Side-chain requirements of a minibinder against a DUF721 domain

The surface that the binder covers on this DUF721 domain-containing protein from a Thermotogota bacterium is largely helical and lies mostly near the N-terminus. Aliphatic and aromatic side chains make up much of it, with charged residues among them and a loop at one end. The binder is a helical miniprotein of 63 residues.

Target sequence: MRSLLTIGEVFRELARRDRFYEKLLVMSIGKKWEEIVGKPVAERSWIDDFSNGVLYVVTDDPVWHEELTFMSRHIIDRVNRMLGETLVNKIVIRRVKRWKNTTPRV

Starting binder sequence: MSEEEIEALRRRMARVAEKHGNPILGFVLEDLLDFYVRSDSPADKQRYLDYILGIIEVIEAAQ

Predicted starting complex, target first:
């Protein structure tokens, strides 16, 4: 058959075999994150995970949570266009504390 | 793998990514090769190489 697989189709197939391919995709979309959302938003947010059509985005600021929510359609459209397939169906935006860099030592 | 084999793989990766036309593919393959090069674990190195080759094979079969 003559179909050229999109990157989304390739990763959908591969992720069925090993979920690590989903992490690779997250990292790669992350390289374009600033382009998608703009520098101010990208400095306070990041892509955390992608699973079952859901793109998980985190931020440590309620202002940027609101901004990301307004941008949700844009983000979905932009990512799917980059992937050549409708792979992302939904975005979940979560707020996290900046405890990763300030976690007390054990 | 030797340095020569790594460079040959890098060139193959570049050709596949350019022919496919989506820059995300190049990013994925380069990240996997970086993981391969930086890993101290023979088992992890083999896993990363398997991931690279698996992606290339799927894409080349469709081209």
């Amino acid at each position: 058959m003559r179909s050229l697989l999109t990157i989304g189709e390739v990763f959908r197939e591969l992720a069925r075999r090993d979920r690590f391919y989903e992490k690779l995709l997250v990292m790669s979309i992350g390289k374009k994150w600033e382009e998608i959302v703009g520098k101010p938003v990208a400095e306070r947010s990041w892509i955390d995970d992608f699973s079952n059509g859901v793109l998980y985005v985190v931020t440590d600021d309620p202002v940027w949570h609101e901004e990301l929510t307004f941008m949700s359609r844009h983000i979905i459209d932009r990512v799917n266009r980059m992937l050549g397939e409708t792979l992302v169906n939904k975005i979940v935006i979560r707020r996290v504390k900046r405890w990763k860099n300030t976690t007390p030592r054990v | 793998m030797s340095e020569e084999e790594i460079e040959a793989l890098r060139r193959r990766m570049a050709r596949v990514a350019e022919k496919h036309g989506n820059p995300i593919l190049g990013f994925v393959l380069e990240d996997l090769l970086d993981f391969y090069v930086r890993s101290d674990s023979p088992a992890d190195k083999q896993r990363y190489l398997d991931y690279i080759l698996g992606i290339i094979e799927v894409i080349e079969a469709a081209q």

All structures described here are computational predictions, and the binding outcomes are likewise computed rather than measured. Each variant is compared with its parent, the best design up to that point.

The substitution I59→V is favored by the calculation. In the binder's third helix, valine packs against target V10 just as isoleucine does, and the neighboring binder V58 gains a contact with target E13. The shorter side chain may let the helix settle differently while keeping its nonpolar contact. This variant becomes the parent.

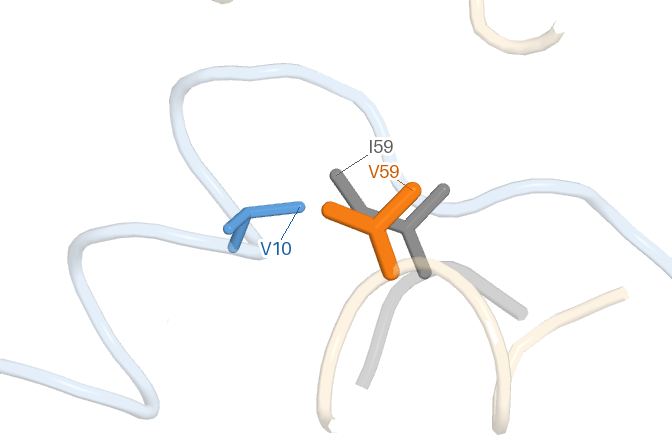
I59→V beside target V10, with the old side chain in gray, the new one in orange and target residues in blue. These views use one predicted model apiece and draw its polar contacts as dashes; the text counts only contacts that most of the models share.

With L25→R, in the second helix, the modelled interface deteriorates sharply. The parent's leucine rests on target I7, whereas the arginine variant cannot be placed reliably on the target. A likely reason is the cost of burying a charge against a hydrocarbon surface.

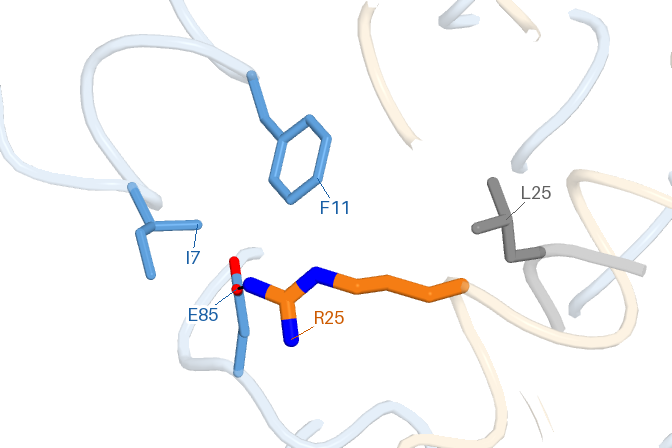
L25→R with target I7, F11 and E85.

V28→L is strongly disfavored. Binder V28, also in the second helix, lies against target F11 and L24, and with leucine there the calculation finds no convincing arrangement of the complex. Both residues are nonpolar, so the longer side chain probably lacks room.

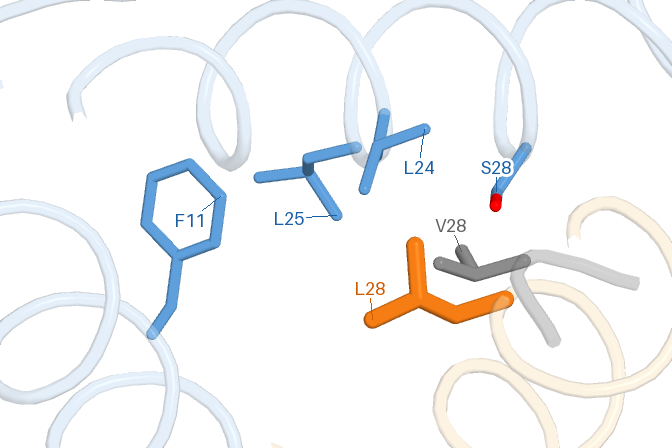
V28→L among target F11, L24, L25 and S28.

P23→I is expected to hurt binding. The proline, early in the second helix, has no consistent contact with the target, and isoleucine only grazes target K32. Elsewhere, contacts appear between binder I24 and target S28, binder R47 and target D18, and binder Y48 and target F20, while binder V58 leaves target E13. These shifts do not readily explain the decline.

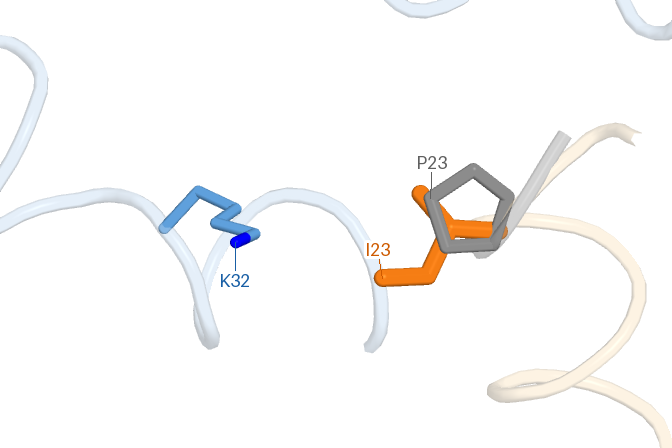
P23→I near target K32.

The calculation is essentially indifferent to L25→M. Methionine keeps the leucine's contact with target I7 and extends to V10 and F11, while binder I24 and I55 pick up target I7 and F11, respectively. A flexible nonpolar chain seems to fit, but its wider reach brings no clear advantage, and the parent retains leucine.

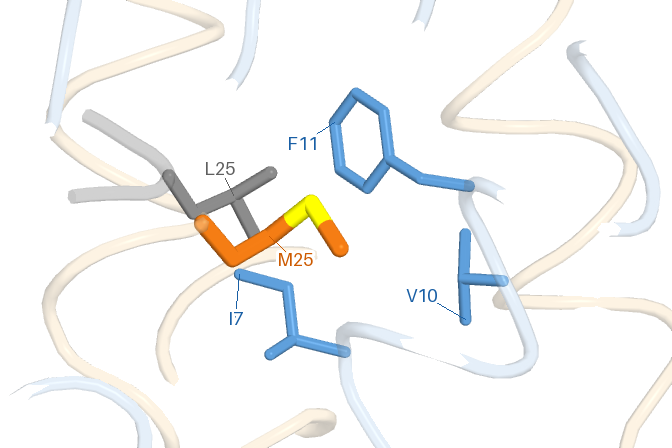
L25→M with target I7, V10 and F11.

The modelled interface deteriorates with L25→F. Phenylalanine reaches target I7, V10 and F11, as methionine does, and binder I24 again meets I7. This time, however, binder H20 and N22 both lose their packing on that residue. The rigid ring may make its own contacts at the expense of its neighbors.

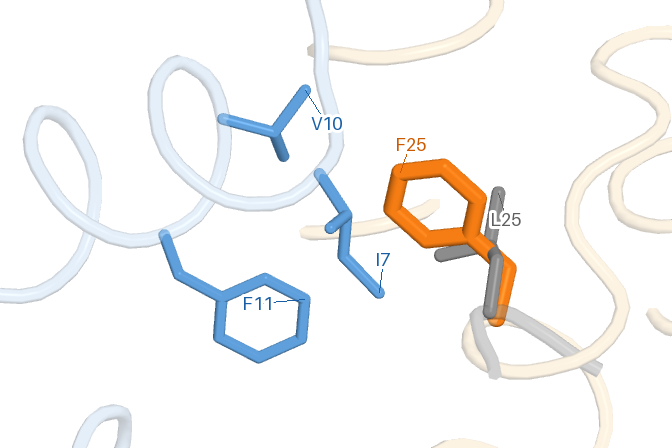
L25→F with target I7, V10 and F11.

V28→A is strongly favored. Alanine gives up the valine's contact with target F11 but still touches target L24, and a backbone hydrogen bond links it to target S28. Nearby, binder I24 now packs against target I7 and S28, and binder F27 also reaches S28. Together with the leucine result, this suggests a tight spot where a small side chain lets the second helix lie closer to the target. The substitution is carried forward.

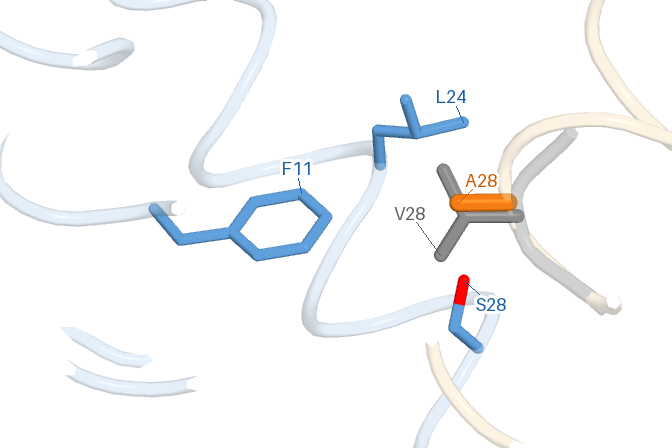
V28→A with target F11, L24 and S28.

H20→L, in the first helix, is disfavored. The histidine both packs on target I7 and hydrogen-bonds to the backbone of target L5. Leucine preserves the packing but has no polar group to make that bond, and binder Q63 also loses touch with target L4. The histidine probably helps to hold this target loop against the binder.

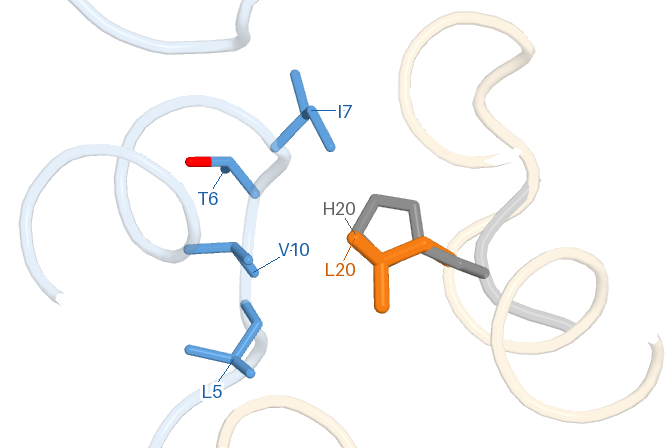
H20→L with target L5, T6, I7 and V10.

The pair L25→Q/Y51→W is expected to hurt binding severely. In the parent, binder L25 covers target I7, while Y51 in the third helix packs against target D18, F20 and Y21, with a hydrogen bond to D18 and a backbone hydrogen bond to Y21. The variant has no dependable binding mode. Glutamine brings polarity to a nonpolar site, and tryptophan adds bulk and removes the hydroxyl; either or both could be responsible.

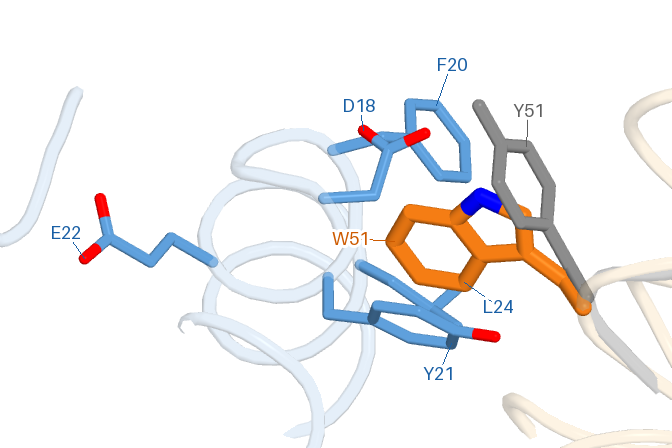
Y51→W with target D18, F20, Y21, E22 and L24, the variant being superimposed on the earlier design's pose.

E57→P leaves the predicted binding about unchanged. The glutamate, in the third helix, forms a salt bridge with target R17, whereas proline makes no steady contact. Binder P23 gains target K32, and binder I24 and L25 gain target F11. Against this, binder I24 leaves target I7, and binder H20 and N22 lose their hydrogen bonds to the backbone of target L5 and M82. Gains and losses may offset each other, and the parent stays as it is.

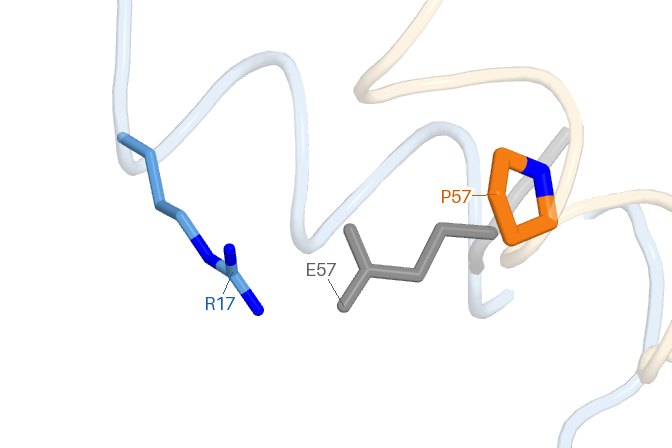
E57→P near target R17.

F27→Q makes the modelled interface much poorer. From the second helix, the phenylalanine lies across target S28, K31 and K32. Glutamine reaches S28 and K31 but not K32, and the contact of binder Q63 with target L4 disappears. Lysines have long hydrocarbon stems beneath their charges, which a broad ring plausibly covers better than a polar amide can.

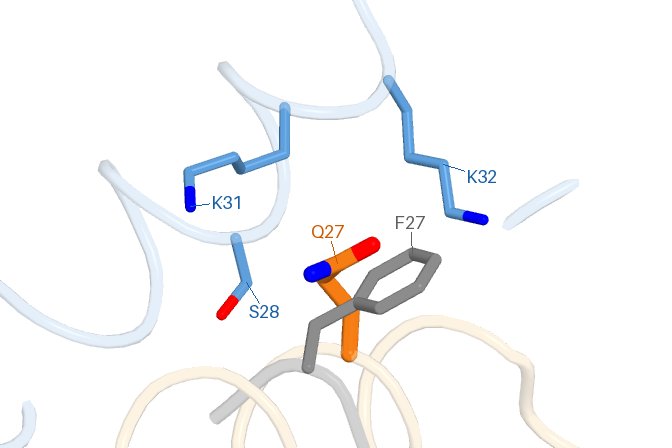
F27→Q with target S28, K31 and K32.

G54→R/I55→L, in the third helix, is expected to help. Glycine scarcely reaches target L14, R17 and Y21, whereas arginine packs against L14, although this puts its charge near that of R17. At binder position 55, leucine keeps the isoleucine's contact with L14 but not with Y21. Binder F35 gains target F20, while binder E57 loses its salt bridge to target R17 and binder V58 leaves target E13. Better coverage of L14 may outweigh the repulsion, but neither substitution is tested alone. Both pass into the new parent.

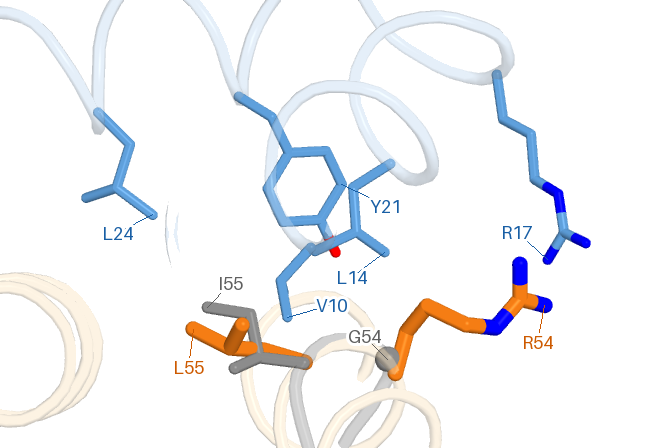
G54→R/I55→L with target V10, L14, R17, Y21 and L24.

The calculation strongly disfavors Y51→V. The tyrosine's packing and hydrogen bonding around target D18, F20 and Y21 give way to a complex with no well-defined orientation. Valine is probably too short to span these residues, and its side chain cannot hydrogen-bond to the aspartate.

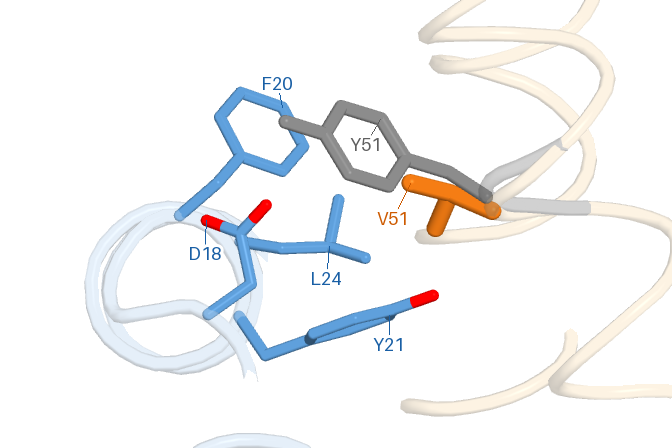
Y51→V with target D18, F20, Y21 and L24, the variant being overlaid on the earlier design's pose.

A62→S is expected neither to help nor to hurt appreciably. Near the binder's C-terminus, alanine touches target L5. Serine packs against both target L4 and L5, hydrogen-bonds to the backbone of L5 and pairs backbone to backbone with L4. At the edge of the interface such bonds may merely replace those made to water. Alanine is retained.

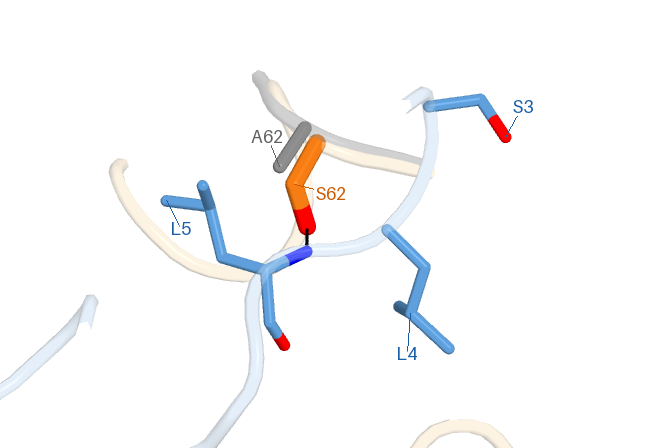
A62→S beside target S3, L4 and L5.

With Y51→E, the modelled interface deteriorates greatly, and again no reliable complex emerges. Glutamate removes the ring that lies against target F20 and Y21 and would bring a negative charge toward target D18. Since uncharged valine also fares badly, repulsion is unlikely to be the whole explanation, and loss of the tyrosine itself is the common factor.

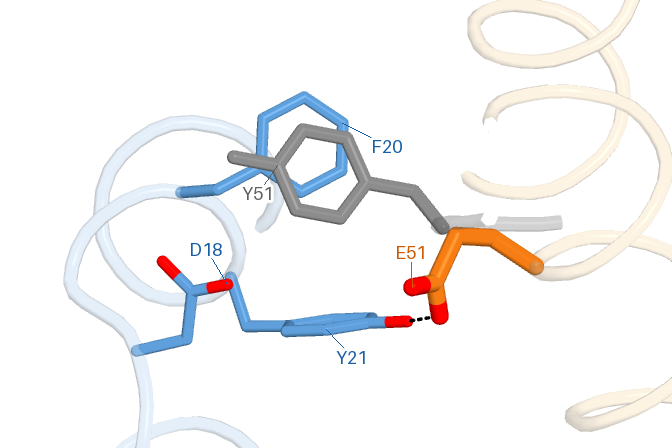
Y51→E with target D18, F20 and Y21.

F27→A is predicted to weaken binding substantially. Where phenylalanine covers target S28, K31 and K32, alanine only brushes S28 and K31, and binder A28 loses its backbone hydrogen bond to target S28. As with glutamine, the outcome suggests that the broad ring is needed to seat this part of the second helix.

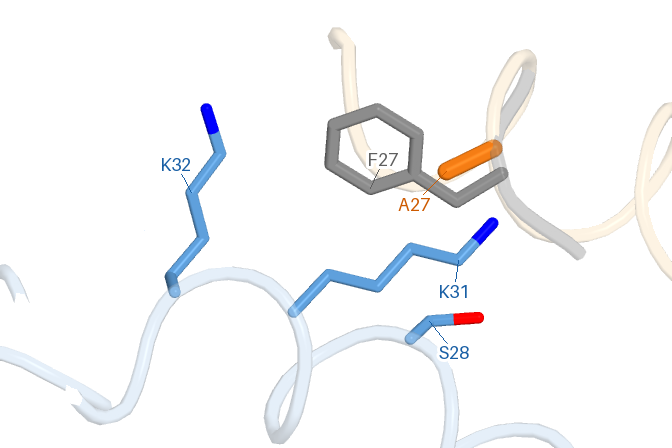
F27→A with target S28, K31 and K32.

The best design overall carries V28→A/G54→R/I55→L/I59→V. Its complex is predicted with confidence, and the calculation favors it over the starting design by a wide margin.

Final binder sequence: MSEEEIEALRRRMARVAEKHGNPILGFALEDLLDFYVRSDSPADKQRYLDYILRLIEVVEAAQ

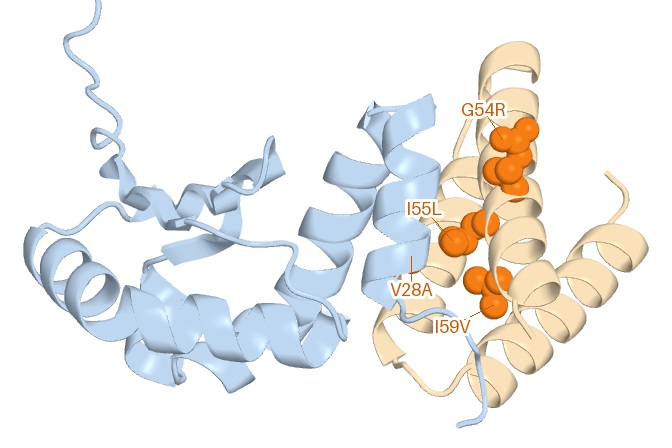
The whole final complex, with the target in pale blue, the binder in pale orange and the side chains that differ from the start as orange spheres.

The predictions favor a binder that combines aromatic anchors with closely fitted nonpolar packing. The anchors are a tyrosine at binder position 51, which hydrogen-bonds to target D18 and packs on F20 and Y21, and a phenylalanine at binder position 27, lying across target S28, K31 and K32. Binder position 28 needs a small side chain, with alanine preferred, while position 25 suits leucine or methionine against target I7. Histidine at binder position 20 is preferred to leucine beside the target backbone, and proline to isoleucine at 23. Along the third helix, valine at 59 suits target V10, and R54 with L55 is favored as a pair over target L14.

The calculations argue against removing either aromatic anchor, adding bulk at binder position 28, or placing arginine or phenylalanine at 25. They also suggest that extra contacts are not enough in themselves: the largest predicted gain here comes from shrinking a side chain, which appears to let its neighbors reach the target.